Helix packing and a crowded glycine face: a minibinder against an HNH endonuclease domain

The target is an HNH endonuclease signature motif containing protein from Paenibacillaceae, and the sequence shown may be one domain of it. The HNH motif is best known from enzymes that cut DNA. The binder is a minibinder, a small helical protein of 93 residues. Every structure and outcome here is computed, not measured: each effect comes from comparing how a structure prediction model rates the interfaces.

Target sequence: MVKRDRNKYYDENRRNKKAAAFYHSKEWISIRLTAMIRDNYLCQNCLDVKRFVNADVVDHTLPISLRWDLRLTLNNLRSLCHACHNAKTAEDKRRYE

Starting binder sequence: SVNVSSEDLRRYLEELAELESKAVKQILAEDIDKEEVRSLAREALAIVRKAQGERKLREFKKSFPNYRNPTIKELRGIIGGAMFLVAEKLAAQ

Folding the sequences together gives this model.
């Protein structure tokens, strides 16, 4: 149905705008720095296999699309390099979609 | 590998914690003193040499190819990596 498809588009666009606003928020910028300092600016997945690789991003272990309430929860944040983040993003799609 | 006492390794961890504090202060102040960053990196690398020896130091430097002139984020990683290596050696004693 055309109505149902249009509502899906509007809901997805609204969620995308909400996520974008969050990532520009002062709260996110502050807790991202806290997570990076906790993690020594090292990719935690690489460190688990005794490799020292600087982190590029702070990842939500449980994605904010699934657990908006944990978006600012430090235990749900993990510093990753781009390669590990890309792998985790692909895994999240398989696991939750 | 080098012959290092557990007491020395614990002292090295305390020294690395002080380097960590200095690096975090620069990050939080957003006021980077590049000469101090280079000095802190050299001190952390010297501790890796003392705790783990030249072979391990050479391997460690490969993870941080810009170790002579690191960014503040790279310095934080160098200090964190050094703490990991000293703690690993202490646990093995």
């Amino acid at each position: 149905m055309v109505k149902r498809d249009r509502n899906k588009y509007y809901d997805e666009n609204r969620r995308n705008k909400k996520a974008a606003a969050f990532y520009h928020s002062k709260e996110w910028i502050s807790i991202r720095l806290t997570a990076m300092i906790r993690d020594n600016y090292l990719c935690q997945n690489c460190l688990d296999v005794k490799r020292f690789v600087n982190a590029d991003v702070v990842d939500h272990t449980l994605p904010i699309s699934l657990r908006w309430d944990l978006r600012l929860t430090l235990n749900n944040l993990r510093s990753l390099c781009h390669a590990c983040h890309n792998a985790k993003t692909a895994e999240d799609k398989r696991r939750y979609e | 590998s080098v012959n290092v006492s557990s007491e020395d390794l614990r002292r090295y961890l305390e020294e690395l914690a002080e380097l960590e504090s200095k690096a975090v202060k620069q990050i939080l102040a957003e006021d980077i003193d590049k000469e101090e960053v280079r000095s802190l990196a050299r001190e952390a690398l010297a501790i890796v040499r003392k705790a783990q020896g030249e072979r391990k130091l050479r391997e460690f430097k490969k993870s941080f190819p810009n170790y002579r002139n690191p960014t503040i984020k790279e310095l934080r990683g160098i200090i964190g990596g050094a703490m990991f290596l000293v703690a690993e050696k202490l646990a093995a004693q």

The target site is mostly greasy. Leu33, Ile37 and Leu47 lie in helices, while Asn40, Tyr41, Leu42, Lys50, Phe52 and Asn54 lie in loops. On the starting binder, helix 1 brings Val24 to the target's Ile37 and Ile27 to its Tyr41. Phe60 and Ser63 of helix 3, and Phe64 in the loop that follows, cover the target's Phe52. Helix 4 supplies the rest: Lys73, Arg76, Gly77, Phe84, Leu85 and Glu88. Each trial below is made on the current lead, the best design so far.

Trial 1 pairs Ile27 to Val with Gly77 to Ile. Together they are predicted to leave the binder's hold on the target much looser than the current lead's, which stays in place. In the lead, Ile27 rests on the target's Tyr41, and the backbone of Gly77 hydrogen-bonds to the backbone of the target's Asn40. The model cannot place the variant with confidence, so its new contacts are unknown. A likely reason is that isoleucine adds bulk where glycine has no side chain.

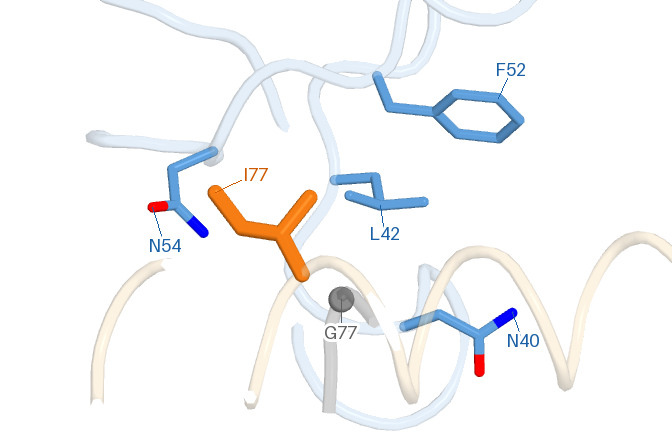
Close-up of Gly77 to Ile, old side chain in gray, new one in orange and the target's Asn40, Leu42, Phe52 and Asn54 in blue. Throughout, dashed lines are the polar contacts of just the one model drawn; the discussion ignores those that don't recur across predictions.

In trial 2 the binder is altered by Gln52 to Leu, in helix 2. Its grip on the target is thereby tightened, the model predicts, and the edit is carried forward. Neither the glutamine nor the leucine holds a steady contact with the target, so the contacts do not explain the gain.

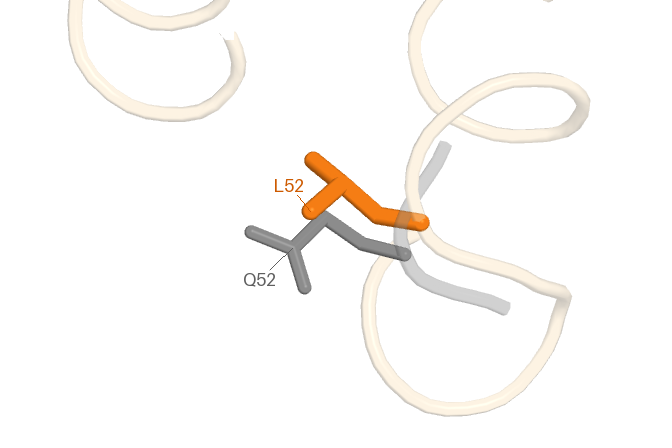
Close-up of Gln52 to Leu, with no target residue close enough to be drawn.

Trial 3 is Gly80 to Asn, in helix 4. Its predicted consequence for complex formation with the target is a large loss, and the lead is kept. Gly80 only grazes the target's Asn40 and Leu42, and the asparagine variant has no reliable placement. Probably the close approach of the helix leaves little room for a side chain.

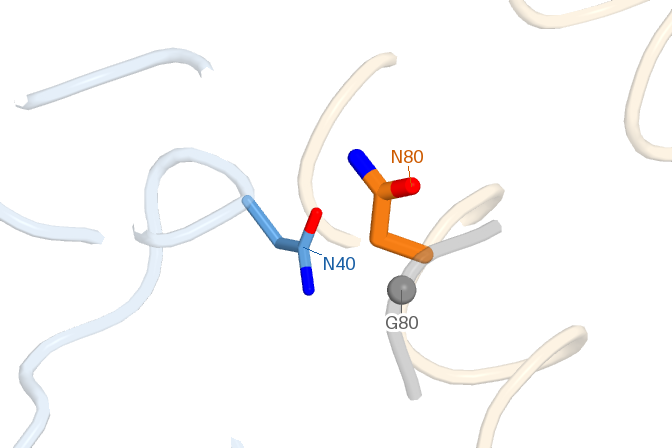
Close-up of Gly80 to Asn, with the target's Asn40.

Trial 4 joins Leu85 to Phe and Glu88 to Asp. By prediction, the two leave the binder's hold much looser than the current lead's, and neither is kept. Leu85 lies against the target's Phe52, and Glu88 forms a salt bridge with its Lys50. The variant's pose is too uncertain to read. Aspartate keeps the negative charge but is shorter, so it may not reach Lys50; the part played by phenylalanine cannot be separated.

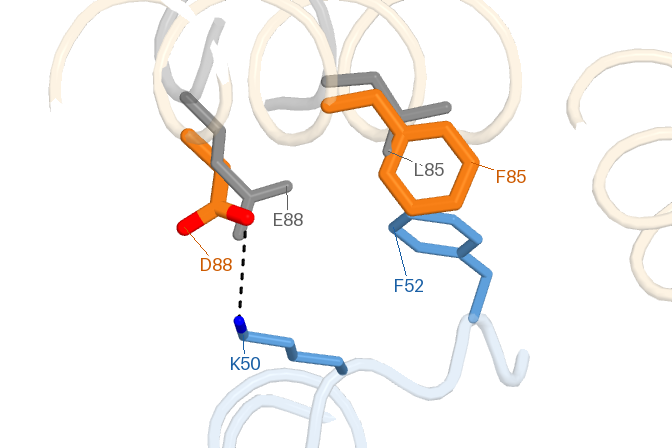
Close-up of Leu85 to Phe and Glu88 to Asp, with the target's Lys50 and Phe52.

In trial 5 the binder is altered by Arg76 to His and Gly80 to Pro. Its grip on the target is thereby greatly loosened in the model, and the lead does not change. The side chain of Arg76 hydrogen-bonds to the backbone of the target's Ile37 and to Asn40, and also lies along Asn40 and Tyr41. What replaces these contacts is unclear, as the model commits to no placement. Proline tends to disrupt a helix, which may contribute.

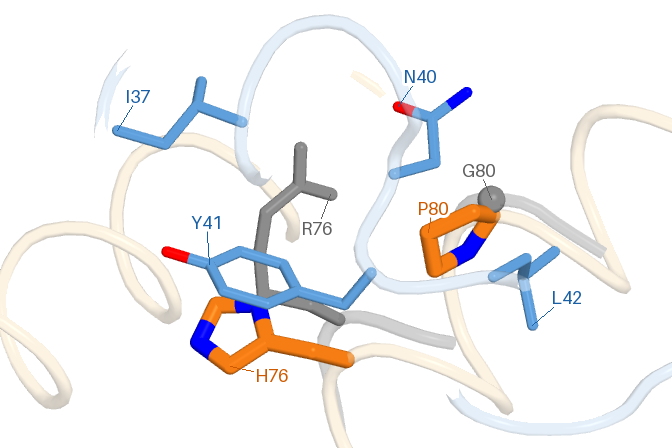
Close-up of Arg76 to His and Gly80 to Pro, with the target's Ile37, Asn40, Tyr41 and Leu42.

Trial 6 combines Ile27 to Met with Gly77 to Asp. The predicted consequence for complex formation is again a large loss, and both edits are dropped. The same two positions changed in trial 1, so the lead's contacts at stake are the same: Ile27 on the target's Tyr41, and the backbone pairing of Gly77 with Asn40. The new pose is not dependable. Aspartate is polar where isoleucine was greasy, so added size at 77 remains the simplest shared explanation.

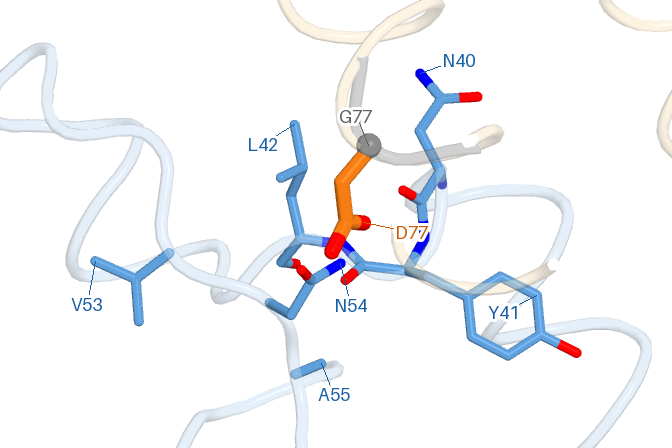
Close-up of Gly77 to Asp, laid onto the earlier design's pose, with the target's Asn40, Tyr41, Leu42, Val53, Asn54 and Ala55.

Trial 7 tries Glu20 to Ile with Gly77 to Glu. These leave the binder's hold, as modelled, much looser than the current lead's, which stands. Glu20, in helix 1, only skims the target's Asn40, so it has little direct contact to lose. Gly77 has more at stake in its backbone bond to Asn40, and glutamate, like the earlier replacements, brings bulk. The variant's own contacts cannot be trusted, and the two edits are not separated.

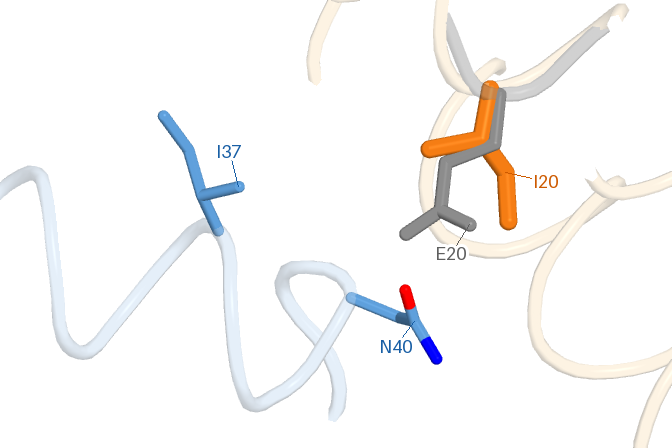
Close-up of Glu20 to Ile, laid onto the earlier design's pose, with the target's Ile37 and Asn40.

In trial 8 the binder is altered by Phe64 to His and Arg76 to Ala. Its grip on the target is thereby much loosened, according to the model, and the lead is retained. Phe64 covers the target's Leu42 and Phe52, while Arg76 serves Ile37, Asn40 and Tyr41. No firm pose emerges for the variant. Alanine's short, nonpolar side chain cannot make the arginine's hydrogen bonds, a probable part of the loss.

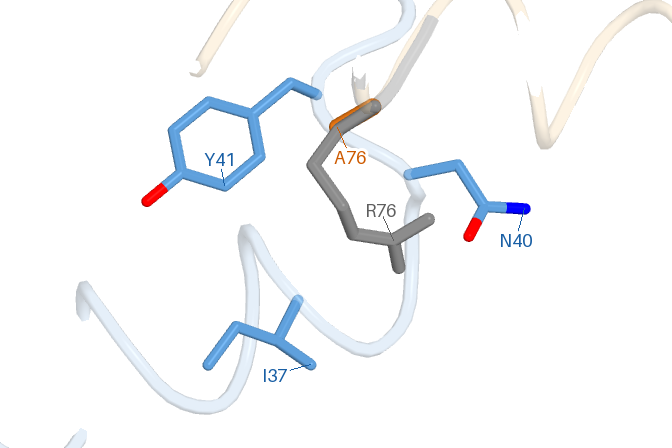
Close-up of Arg76 to Ala, laid onto the earlier design's pose, with the target's Ile37, Asn40 and Tyr41.

Trial 9 is Lys73 to Leu together with Glu74 to Asp. Its expected consequence for complex formation is a large loss, and nothing is carried forward. The Lys73 side chain lies on the target's Tyr41, while its backbone hydrogen-bonds to Asn54; Glu74 only brushes Asn54. The variant's placement is unsure. Leucine is greasy but uncharged, so the loss of lysine's positive charge may matter.

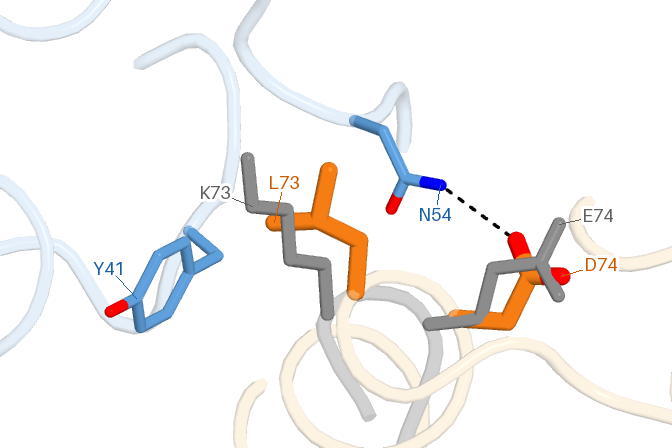
Close-up of Lys73 to Leu and Glu74 to Asp, with the target's Tyr41 and Asn54.

Trial 10 sets Glu20 to Gly beside Phe84 to Leu. The pair is predicted to leave the binder's hold looser than the current lead's, though the drop is not among the large ones. The lead stays. Phe84 spans the target's Leu47, Lys50 and Phe52; Leu84 keeps only Leu47. Gly20 has no steady contact, and Arg76 loses its bond to the backbone of Ile37. Leucine's smaller, non-aromatic side chain probably covers less of the site.

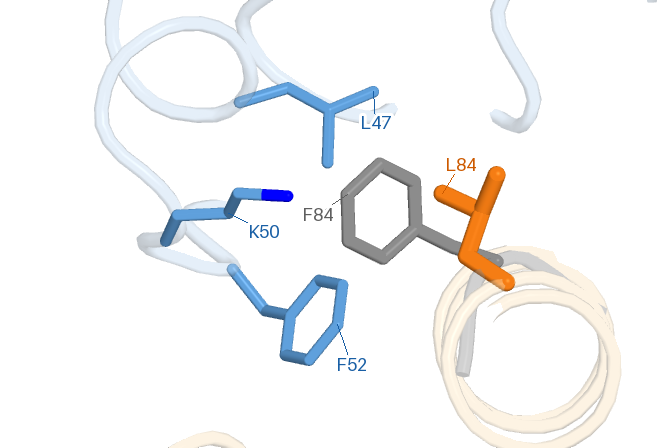
Close-up of Phe84 to Leu, with the target's Leu47, Lys50 and Phe52.

In trial 11 the binder is altered by Ile27 to Leu and Leu28 to Ile. Its grip on the target is thereby kept about as it was, by the model's estimate, and the lead is unchanged. Leu27 still covers the target's Tyr41 and now reaches Ile37 too, while Ile28 gives up a faint touch on Leu33. Swapping greasy side chains of equal size plausibly changes little.

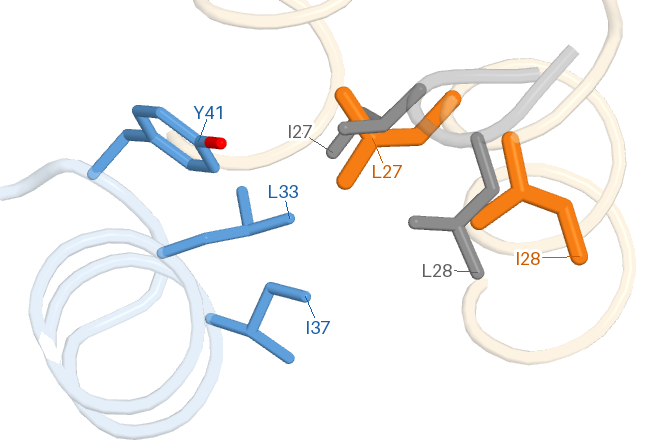
Close-up of Ile27 to Leu and Leu28 to Ile, with the target's Leu33, Ile37 and Tyr41.

Trial 12 is Gly80 to His, alone. The predicted consequence for complex formation is a large loss, and glycine remains in the lead. As before, Gly80 has only slight contact with the target's Asn40 and Leu42, and the variant cannot be placed reliably. Histidine, like asparagine, adds a side chain, which fits the idea of a tight approach.

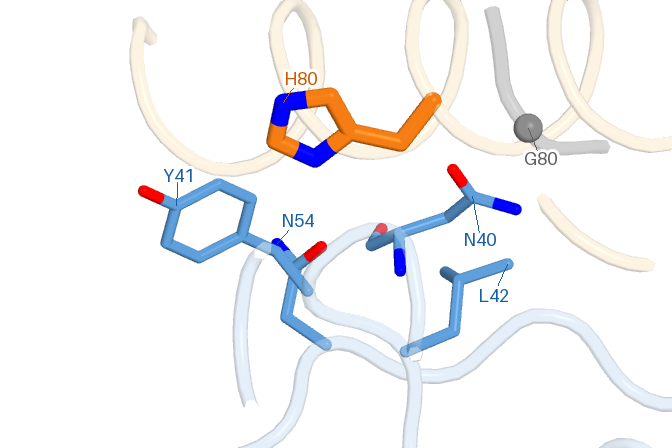
Close-up of Gly80 to His, with the target's Asn40, Tyr41, Leu42 and Asn54.

Trial 13 is Leu28 to Val, alone. It leaves the binder's hold, so far as the model can tell, about as it was in the current lead, so it is not adopted. Leu28 grazes the target's Leu33; Val28 grazes Ile37 instead. One light greasy contact replaces another, which may be why little changes.

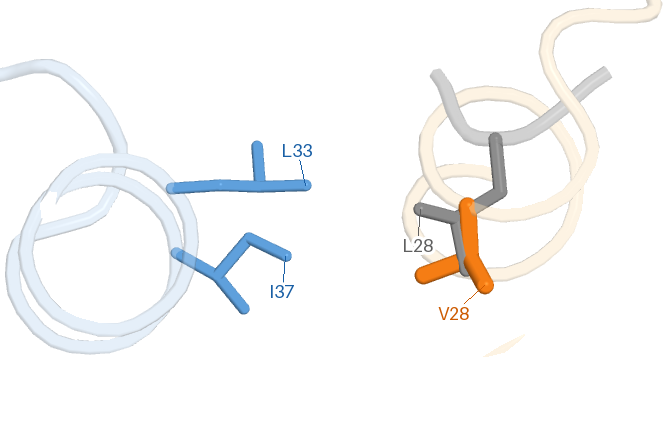
Close-up of Leu28 to Val, with the target's Leu33 and Ile37.

In trial 14 the binder is altered by Glu20 to Gly and Leu85 to Val. Its grip on the target is thereby loosened, the model predicts, and the lead holds. Val85 still lies on the target's Phe52, but Gly20 has no steady contact, Phe64 comes away from Leu42, and Arg76 again loses its bond to the backbone of Ile37. Valine is smaller than leucine and may fill the space less well, though the glycine could equally contribute.

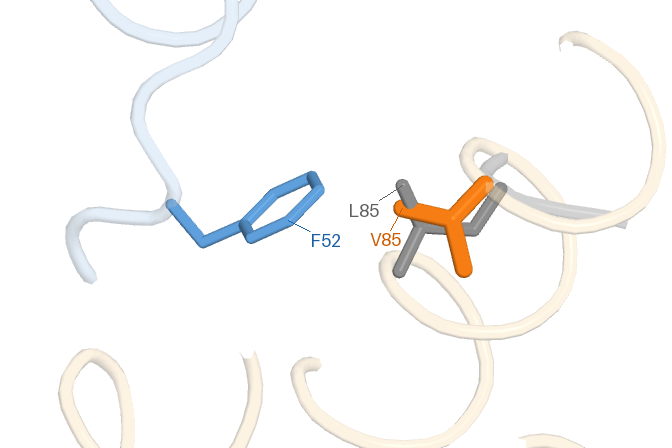
Close-up of Leu85 to Val, with the target's Phe52.

Trial 15 couples Lys73 to Ile with Gly81 to Gln. Its modelled consequence for complex formation is a large loss, and both are set aside. Lys73 contacts the target's Tyr41 and, through its backbone, Asn54; Gly81 skims Leu42 and Phe52. The new pose is doubtful. Isoleucine, like leucine in trial 9, lacks lysine's charge, but the bulk of glutamine at 81 may be just as much to blame.

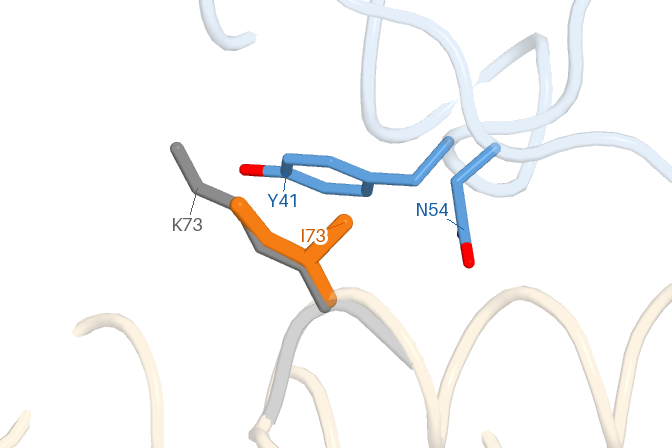
Close-up of Lys73 to Ile, laid onto the earlier design's pose, with the target's Tyr41 and Asn54.

Trial 16 brings Leu28 to Ile and Glu74 to Gln. They leave the binder's hold, by prediction, tighter than the current lead's, and both are carried forward. Ile28 now rests on the target's Ile37, where Leu28 only touched Leu33. Gln74 brushes Asn54 much as Glu74 did. The new greasy contact may help, but the gain belongs to the pair.

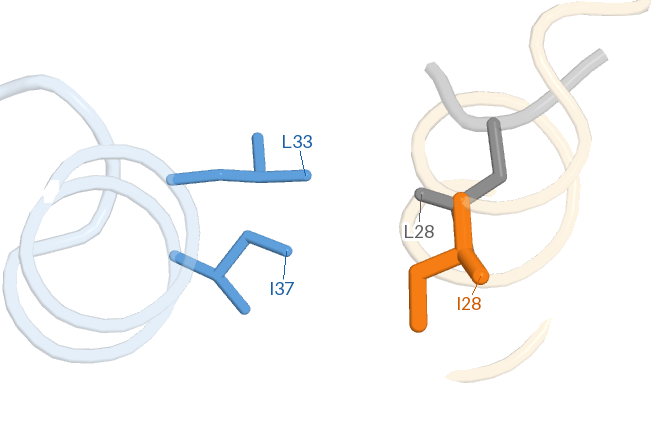
Close-up of Leu28 to Ile, with the target's Leu33 and Ile37.

In trial 17 the binder is altered by Ile27 to Asn and Gln74 to Arg. Its grip on the target is thereby much loosened in the prediction, and the lead stays. Yet there are new contacts: Asn27 hydrogen-bonds to the target's Tyr41 and lies against it, and Arg74 hydrogen-bonds to Asn54. Phe64 loses Leu42. A polar asparagine is probably a poor trade in greasy surroundings, and added hydrogen bonds do not guarantee a better interface.

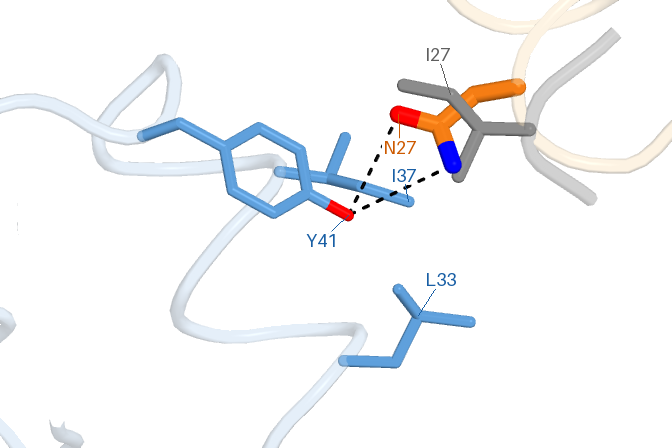
Close-up of Ile27 to Asn, with the target's Leu33, Ile37 and Tyr41.

Trial 18 unites Glu20 to Asn with Arg76 to Lys. The predicted consequence for complex formation is a gain, and both edits join the lead. Lys76 keeps the hydrogen bonds to the backbone of the target's Ile37 and to Asn40, still lies along Asn40 and Tyr41, and adds contact with Ile37. Asn20 grazes Asn40 as Glu20 did. Lysine retains the long, positively charged character of arginine, which probably lets it fill the same role.

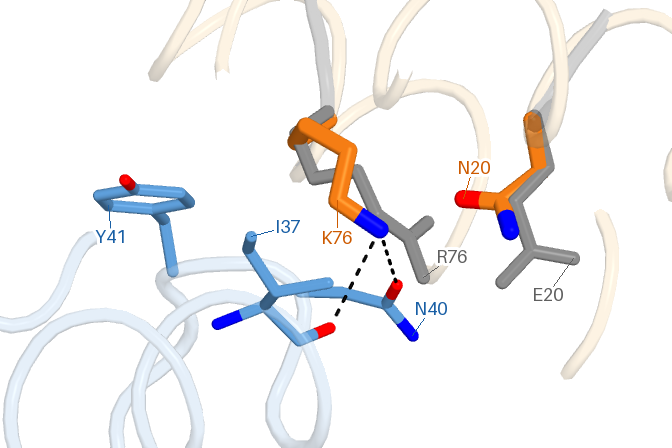
Close-up of Arg76 to Lys and Glu20 to Asn, with the target's Ile37, Asn40 and Tyr41.

Trial 19 takes Ile28 to Leu and Ser63 to Tyr. They leave the binder's hold, as computed, about as it was in the current lead, and are not adopted. Leu28 settles on the target's Ile37, which Ile28 only grazes in this lead. Tyr63 keeps Phe52 and adds Arg51. The extra contacts bring no clear predicted benefit, and they do not show why.

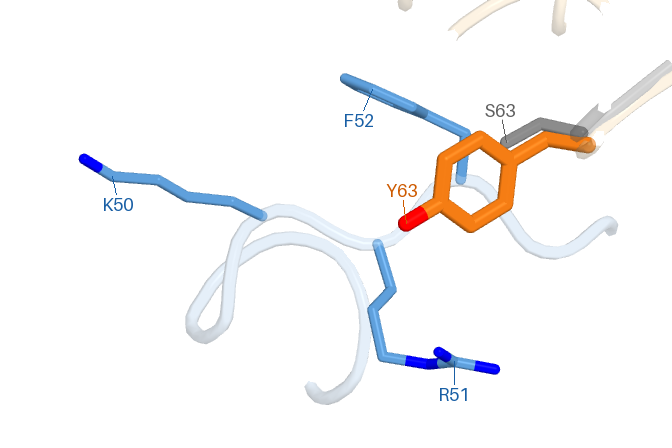
Close-up of Ser63 to Tyr, with the target's Lys50, Arg51 and Phe52.

The overall best is therefore the lead set in trial 18. It carries Glu20 to Asn, Leu28 to Ile, Gln52 to Leu, Glu74 to Gln and Arg76 to Lys, and is predicted to bind far better than the starting design.

Best binder sequence: SVNVSSEDLRRYLEELAELNSKAVKQIIAEDIDKEEVRSLAREALAIVRKALGERKLREFKKSFPNYRNPTIKQLKGIIGGAMFLVAEKLAAQ

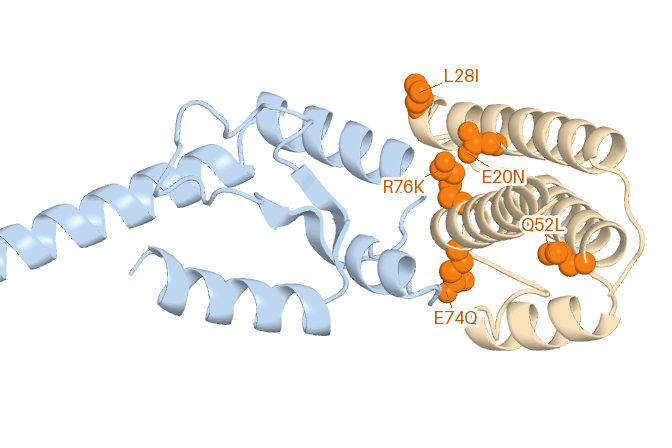
The whole complex, target in pale blue and binder in pale orange, with the side chains that differ from the start as orange spheres.

What the predictions favor is a greasy binder face with a few well-placed polar contacts. Helix 4 carries most of it. At 76 they favor a long, positively charged side chain, lysine or arginine, to reach the target's Ile37 backbone and Asn40; histidine and alanine fared badly, though in company. At 73 they favor lysine over leucine or isoleucine, with the same caution. Position 80 is best left as glycine, since two edits there failed alone. Glycine at 77 also looks important, but each replacement came with another edit.

Around the target's Phe52, the predictions favor keeping Phe84 broad and aromatic and Leu85 as it is, with Phe64 alongside and Glu88 facing Lys50; none of these was tested alone. In helix 1, position 27 suits isoleucine or leucine and seems a poor place for asparagine, while 28 accepts leucine, isoleucine or valine. Serine and tyrosine both appear workable at 63. Gains can also come from outside the interface, as Gln52 to Leu shows. The main things to avoid are bulk on the glycine face of helix 4, and polar groups placed among greasy ones merely to add a hydrogen bond.